Mutating a minibinder against PTS sugar transporter subunit IIA

The target is PTS sugar transporter subunit IIA from Gammaproteobacteria.

Target sequence: MLNDWLNADHIQLCDQVTDWQEAVTLSAQPLLQRGVITADYLTAIFQQHQALGPYYVLAPGIAMPHARPEEGAKALGLSLLKINQGVHFQSEDNDPVFVVVMLSAPDSSSHIDMISQLACSAAGDFA

Starting binder sequence: SNKEKLKEYYESYKKIIEKKEGAEEALKSLEKFYNYAAERVDDKSDEKKLKFFRKVFDNIIRLFQ

The two are predicted to dock like this:
Amino acid sequence: MLNDWLNADHIQLCDQVTDWQEAVTLSAQPLLQRGVITADYLTAIFQQHQALGPYYVLAPGIAMPHARPEEGAKALGLSLLKINQGVHFQSEDNDPVFVVVMLSAPDSSSHIDMISQLACSAAGDFA
Amino acid sequence: SNKEKLKEYYESYKKIIEKKEGAEEALKSLEKFYNYAAERVDDKSDEKKLKFFRKVFDNIIRLFQ
Repeated sequence: MLNDWLNADHIQLCDQVTDWQEAVTLSAQPLLQRGVITADYLTAIFQQHQALGPYYVLAPGIAMPHARPEEGAKALGLSLLKINQGVHFQSEDNDPVFVVVMLSAPDSSSHIDMISQLACSAAGDFA
Repeated sequence: SNKEKLKEYYESYKKIIEKKEGAEEALKSLEKFYNYAAERVDDKSDEKKLKFFRKVFDNIIRLFQ
């Protein structure tokens, strides 16, 4: 559990973004540059958000975008984007979002572990 | 009760994941999360924790649909 946030070397800081799409795109850049995810992975996140809404906004102020491993997750990875002014993802309970954590895991078991551990850590006082 | 509802979500999603080939490690991860959530859901408190854990289960199941 602690290992994920202890290894958050890929922290990006920005003051504001235009919309949730820019936030997700910026959060993906360190993982794209390192080949941890593919461009298809990012496309899959956008498609699922458009179909279902912000399914990955699970805790107040935090978005955890992810897709299926077979959609382009090549390795285990995390990146973090902090947005000082926040951005609306149109979440029912959790907007505005100030932190976007892009998740990648190459198999379903690792994805479950990463999603559950990050979500529970982010909601620690709450959960 | 909140604990009963949580178990129903877990059992329902477990059945979906069990149908997939090579699901053994995913099922272990799902059970680990369920045990974590079951220790923290309180039948005497409001349903906020249950709603949160349900949303996490819903996110997990999308990996298999």

Nothing here is measured in a lab: every structure and every effect is a computed prediction.

The first mutant changes the binder's glutamate 25 to lysine and alanine 26 to aspartate, both in helix 2. Its predicted affinity stands above that of the starting design. Position 25 only grazes target Ser109 either way. Ala26 made little contact, whereas Asp26 hydrogen-bonds to target Ser108 and the Ser109 backbone, which plausibly explains the gain, although neither mutation is tested alone. Both are carried forward.

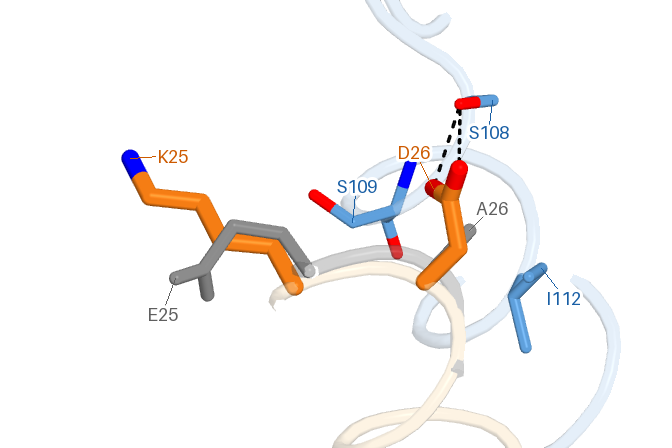
Alanine 26 to aspartate and glutamate 25 to lysine, old side chains gray and new orange, with target Ser108, Ser109 and Ile112 blue. Here and below, any dashes link polar atoms that lie close in one sampled model; the text goes by what most predictions agree on, which may be fewer bonds.

Next, in helix 3, come lysine 49 to arginine and phenylalanine 52 to tryptophan. Modeling suggests that the binder loses affinity. Arg49 reaches the backbone of target Ala127, but Trp52 keeps only Ala119 and Ala123 from the target patch that Phe52 covered, giving up Cys120 and Phe126. The larger ring may fit poorly, and the mutant is dropped.

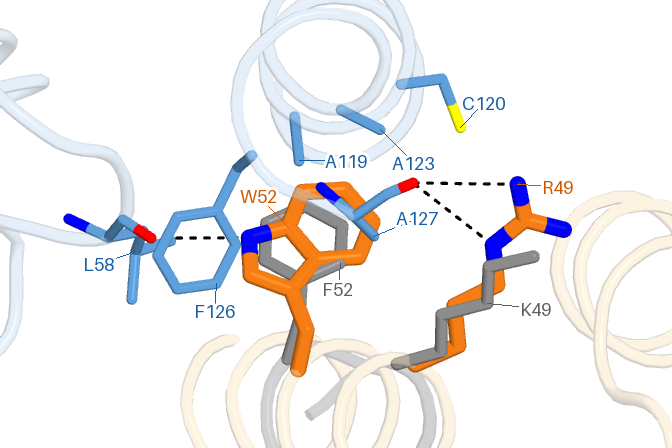
Phenylalanine 52 to tryptophan and lysine 49 to arginine, with target Ala119, Ala123, Phe126 and Ala127.

Relative to the best design so far, changing aspartate 26 to glutamate and lysine 49 to tyrosine makes a much poorer predicted binder. Tyr49 adds a hydrogen bond to the backbone of target Ala123, but Glu26 loses those to target Ser108 and Ser109. Its extra methylene may carry the carboxylate out of position.

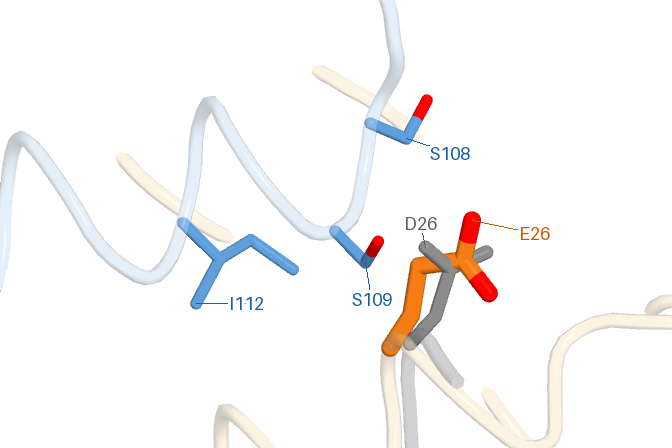
Aspartate 26 to glutamate, with target Ser108, Ser109 and Ile112.

The predicted affinity conferred by arginine 40 to glutamine, phenylalanine 52 to tryptophan and lysine 55 to arginine trails that of the best design so far. Position 40 has no lasting contact before or after, and Arg55 preserves the salt bridge to target Asp93. Trp52 meets target Leu58 but again loses Cys120 and Phe126, making it the likeliest cause.

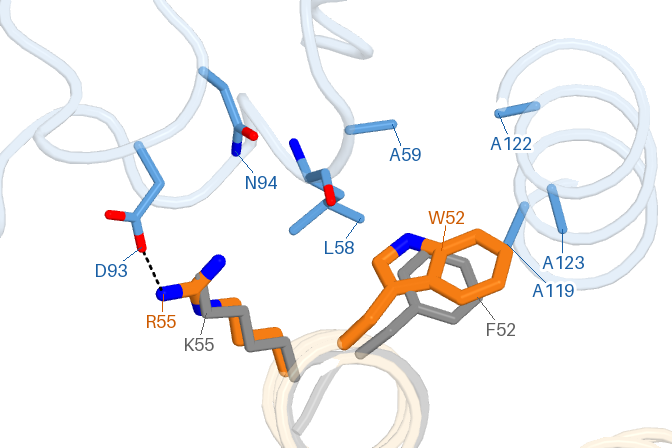
Phenylalanine 52 to tryptophan and lysine 55 to arginine, with target Leu58, Asp93 and Ala123.

With tyrosine 36 changed to valine, lysine 49 to methionine and phenylalanine 64 to leucine, the binder is expected to bind far less strongly. Val36 still touches target Cys120, and Met49 rests against target Phe126. Near the binder's end, Leu64 keeps target Ile112 but loses Ser108, against which binder Asp26 also stops packing. These modest shifts do not clearly explain so large a drop.

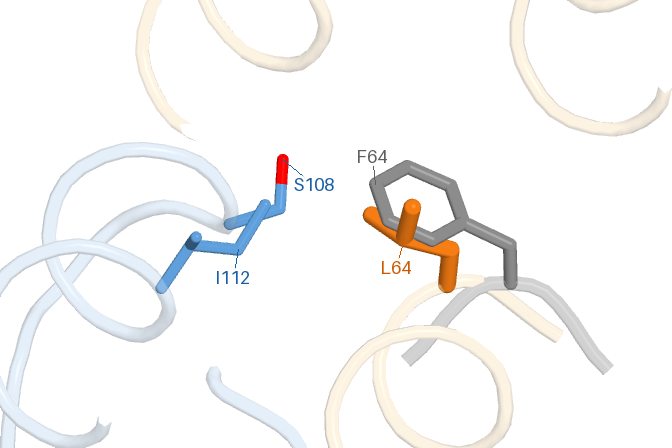
Phenylalanine 64 to leucine, with target Ser108 and Ile112.

After mutating serine 29 to histidine, leucine 30 to methionine and arginine 40 to glutamate, all in helix 2, predicted affinity stands about level with the best design so far. His29 replaces hydrogen bonds to target Ser109 and Asp113 with packing, suggesting that those bonds are dispensable. The other two positions contribute little contact either way. The mutant is not kept.

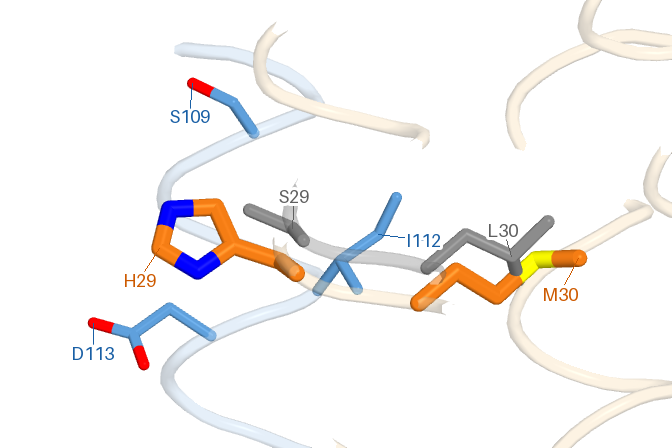
Serine 29 to histidine and leucine 30 to methionine, with target Ser109, Ile112 and Asp113.

Upon the single mutation of tyrosine 36 to aspartate, the binder gains modeled affinity. Tyr36 lay against target Cys120, which Asp36 hardly reaches. Instead, binder Arg40, one helical turn along, now contacts Cys120 and hydrogen-bonds to its backbone. Removing the ring may make room, and the negative charge may help orient the arginine. Asp36 is carried forward.

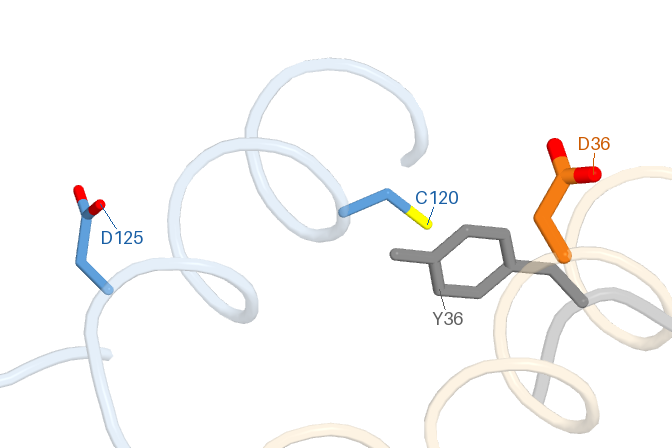
Tyrosine 36 to aspartate, with target Cys120 and Asp125.

Changing aspartate 26 to glutamate, asparagine 59 to glutamate and phenylalanine 64 to serine makes a far poorer predicted binder than this new best design. Glu26 and Glu59 lose hydrogen bonds to the target backbone at Ser109 and Tyr55, respectively. Small, polar Ser64 gives up the ring's contacts with target Ser108 and Ile112. Several losses coincide, so their shares cannot be separated.

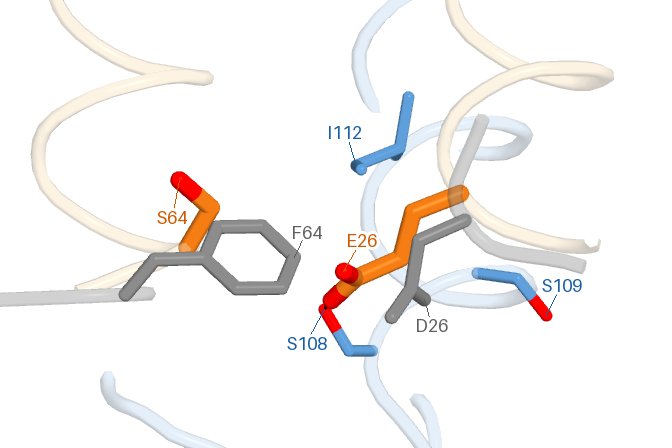
Aspartate 26 to glutamate and phenylalanine 64 to serine, with target Ser108, Ser109 and Ile112.

With phenylalanine 33 to methionine alone, computed affinity falls far short of the best design so far. From helix 2, Phe33 spans target Ser116 and Cys120. Met33 reaches only Ser116, and binder Arg40 loses its hydrogen bond to the target backbone. A flexible hydrophobic chain apparently cannot replace the broad, rigid ring.

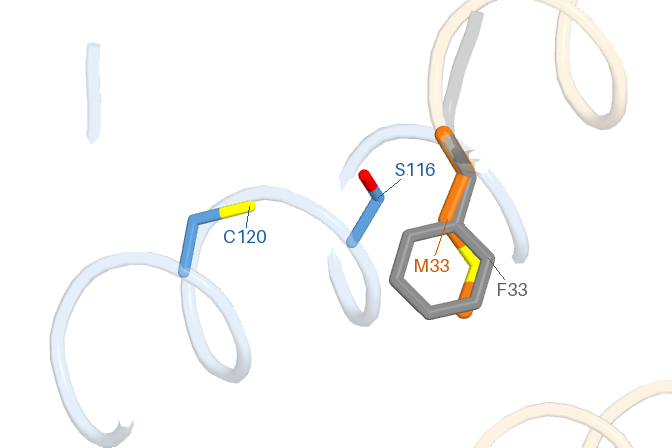
Phenylalanine 33 to methionine, with target Ser116 and Cys120.

If arginine 40 changes to threonine and phenylalanine 52 to glutamine, the binder is predicted to bind about as strongly. Thr40 lets go of target Cys120, and Gln52 largely abandons the target's nonpolar patch of Leu58, Ala59, Ala119, Ala123 and Phe126. Binder Phe53 picks up Cys120, perhaps compensating, but the contacts do not fully explain this tolerance. Neither mutation is kept.

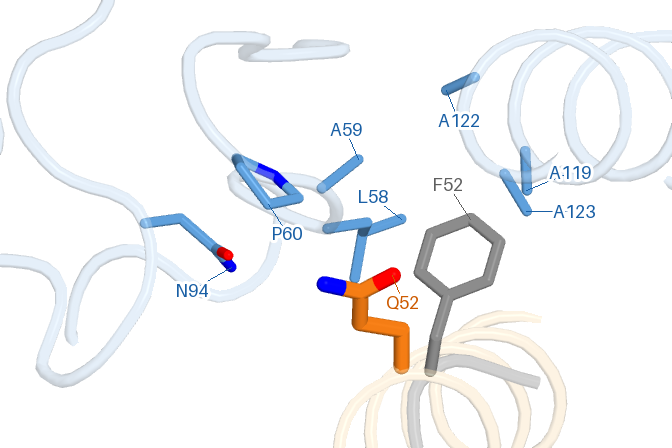
Phenylalanine 52 to glutamine, with target Leu58, Ala59, Pro60 and Asn94.

Predicted affinity after asparagine 59 to glutamate and arginine 62 to glutamine, late in helix 3, is roughly level with the best design so far, which stays in place. Glu59 loses the bond to target Tyr55 but still hydrogen-bonds to His66. Gln62 leaves target Leu52, while its backbone still bonds to target Arg68. The retained bonds may be the more important ones.

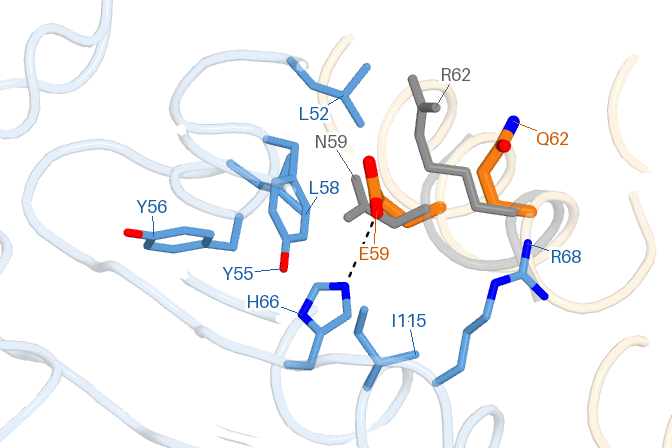
Asparagine 59 to glutamate and arginine 62 to glutamine, with target Leu52, Tyr55, His66 and Arg68.

For phenylalanine 33 to leucine, phenylalanine 52 to leucine and valine 56 to isoleucine, modeling suggests a large loss of affinity. Ile56 keeps target Ala119, while binder Leu52 covers less than the ring did. Leu33, like methionine earlier, holds target Ser116 but loses Cys120, so position 33 is the main suspect.

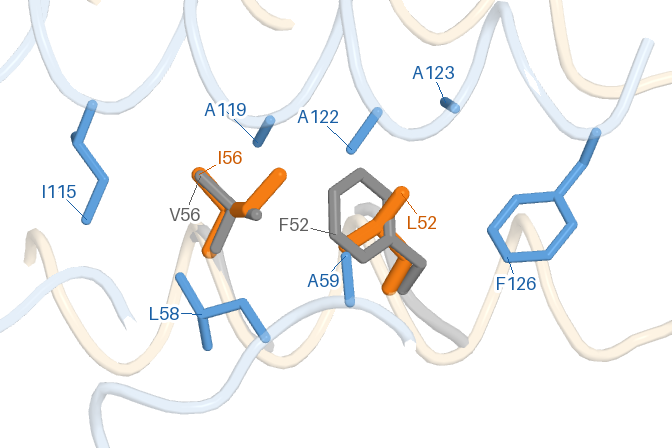
Phenylalanine 52 to leucine and valine 56 to isoleucine, with target Leu58, Ala119 and Ala123.

Mutating lysine 20 to serine, phenylalanine 52 to alanine and asparagine 59 to histidine gives a much poorer predicted binder. Position 20, in a loop, had scant contact to lose. Ala52 only brushes target Leu58, and His59 keeps a hydrogen bond to target His66 but not Tyr55. Binder Ile60 and Leu63 also lose contacts, so helix 3 may sit less well.

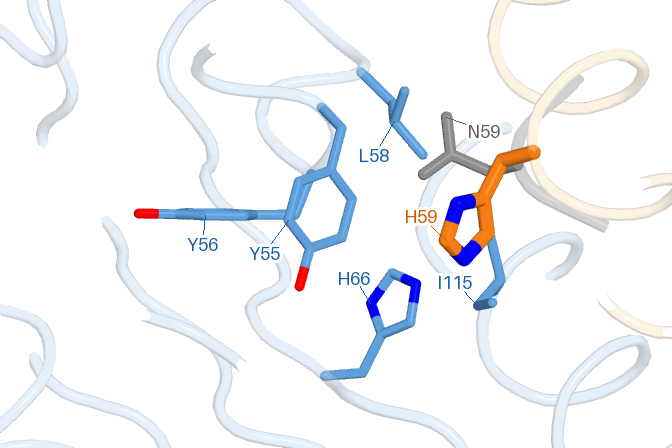
Asparagine 59 to histidine, with target Tyr55, Leu58 and His66.

The computed affinity conferred by arginine 62 to methionine about equals that of the best design so far. Met62 still lies against target Leu52 and adds Tyr55. The hydrogen bond to target Arg68 comes from the binder's backbone, which probably explains why methionine, like glutamine, is tolerated. Arg62 stays.

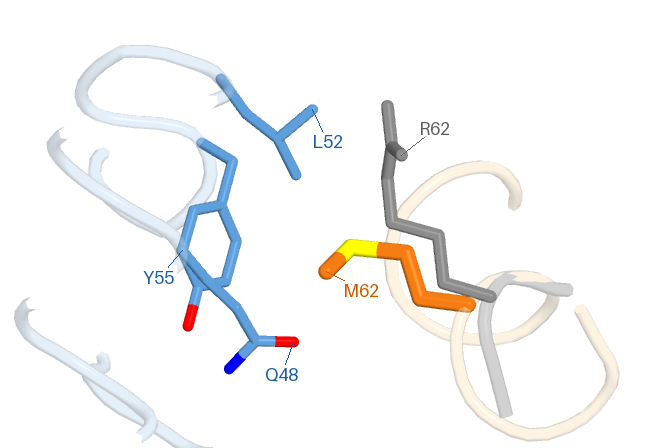
Arginine 62 to methionine, with target Gln48, Leu52 and Tyr55.

With phenylalanine 33 changed to asparagine, arginine 40 to glutamate and arginine 62 to proline, the binder is expected to bind far less strongly. It cannot be placed reliably on the target, so its new contacts are unknown. Losing the ring against target Ser116 and Cys120 is a plausible cause, and proline may also distort the end of helix 3.

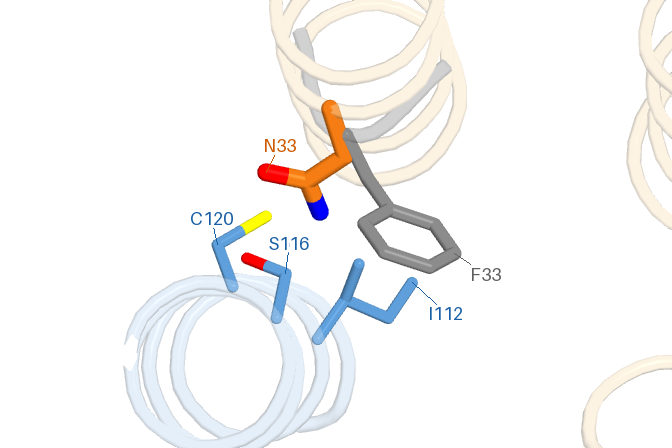
Phenylalanine 33 to asparagine, overlaid on the earlier design's pose, with target Ile112, Ser116 and Cys120.

After serine 29 to leucine, arginine 40 to leucine and phenylalanine 52 to leucine, predicted affinity stands above that of the best design so far. Leu29 trades hydrogen bonds for packing across target Ser109, Ile112 and Asp113. Leu40 stays against target Cys120 without the backbone bond, and binder Leu52 now covers the same patch as phenylalanine. Added nonpolar contact may explain the gain, though no single leucine can be credited. All three are kept.

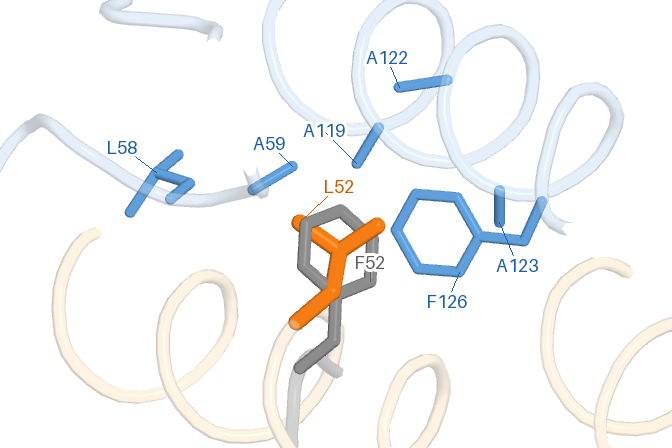
Phenylalanine 52 to leucine, with target Leu58, Ala59, Ala119, Ala123 and Phe126.

This mutant is the best overall and is predicted to bind far better than the start, with a confidently modeled interface. It carries Lys25, Asp26, Leu29, Asp36, Leu40 and Leu52.

Final binder sequence: SNKEKLKEYYESYKKIIEKKEGAEKDLKLLEKFYNDAAELVDDKSDEKKLKLFRKVFDNIIRLFQ

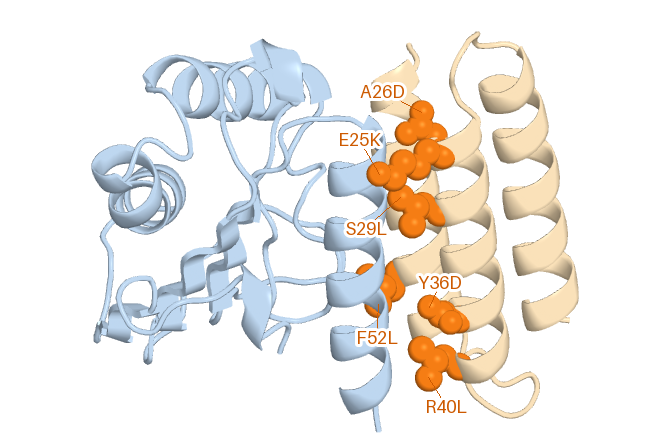
The final complex, target pale blue and binder pale orange, with side chains that differ from the start as orange spheres.

On binder helix 2, the predictions most clearly favor phenylalanine at 33, against target Ser116 and Cys120. They also favor a short hydrogen-bond acceptor, aspartate, at 26 for target Ser108 and Ser109, and aspartate over tyrosine at 36. Leucines at 29, 40 and 52 are favored as a set. On helix 3, the favored designs keep a hydrogen-bonding side chain at 59 for target His66, the backbone bond from 62 to target Arg68, and phenylalanine at 64 against target Ile112.

The predictions argue against replacing binder Phe33. Less firmly, because these appear only alongside other mutations, they disfavor glutamate at 26, tryptophan or alanine at 52, histidine at 59, proline at 62 and smaller side chains at 64.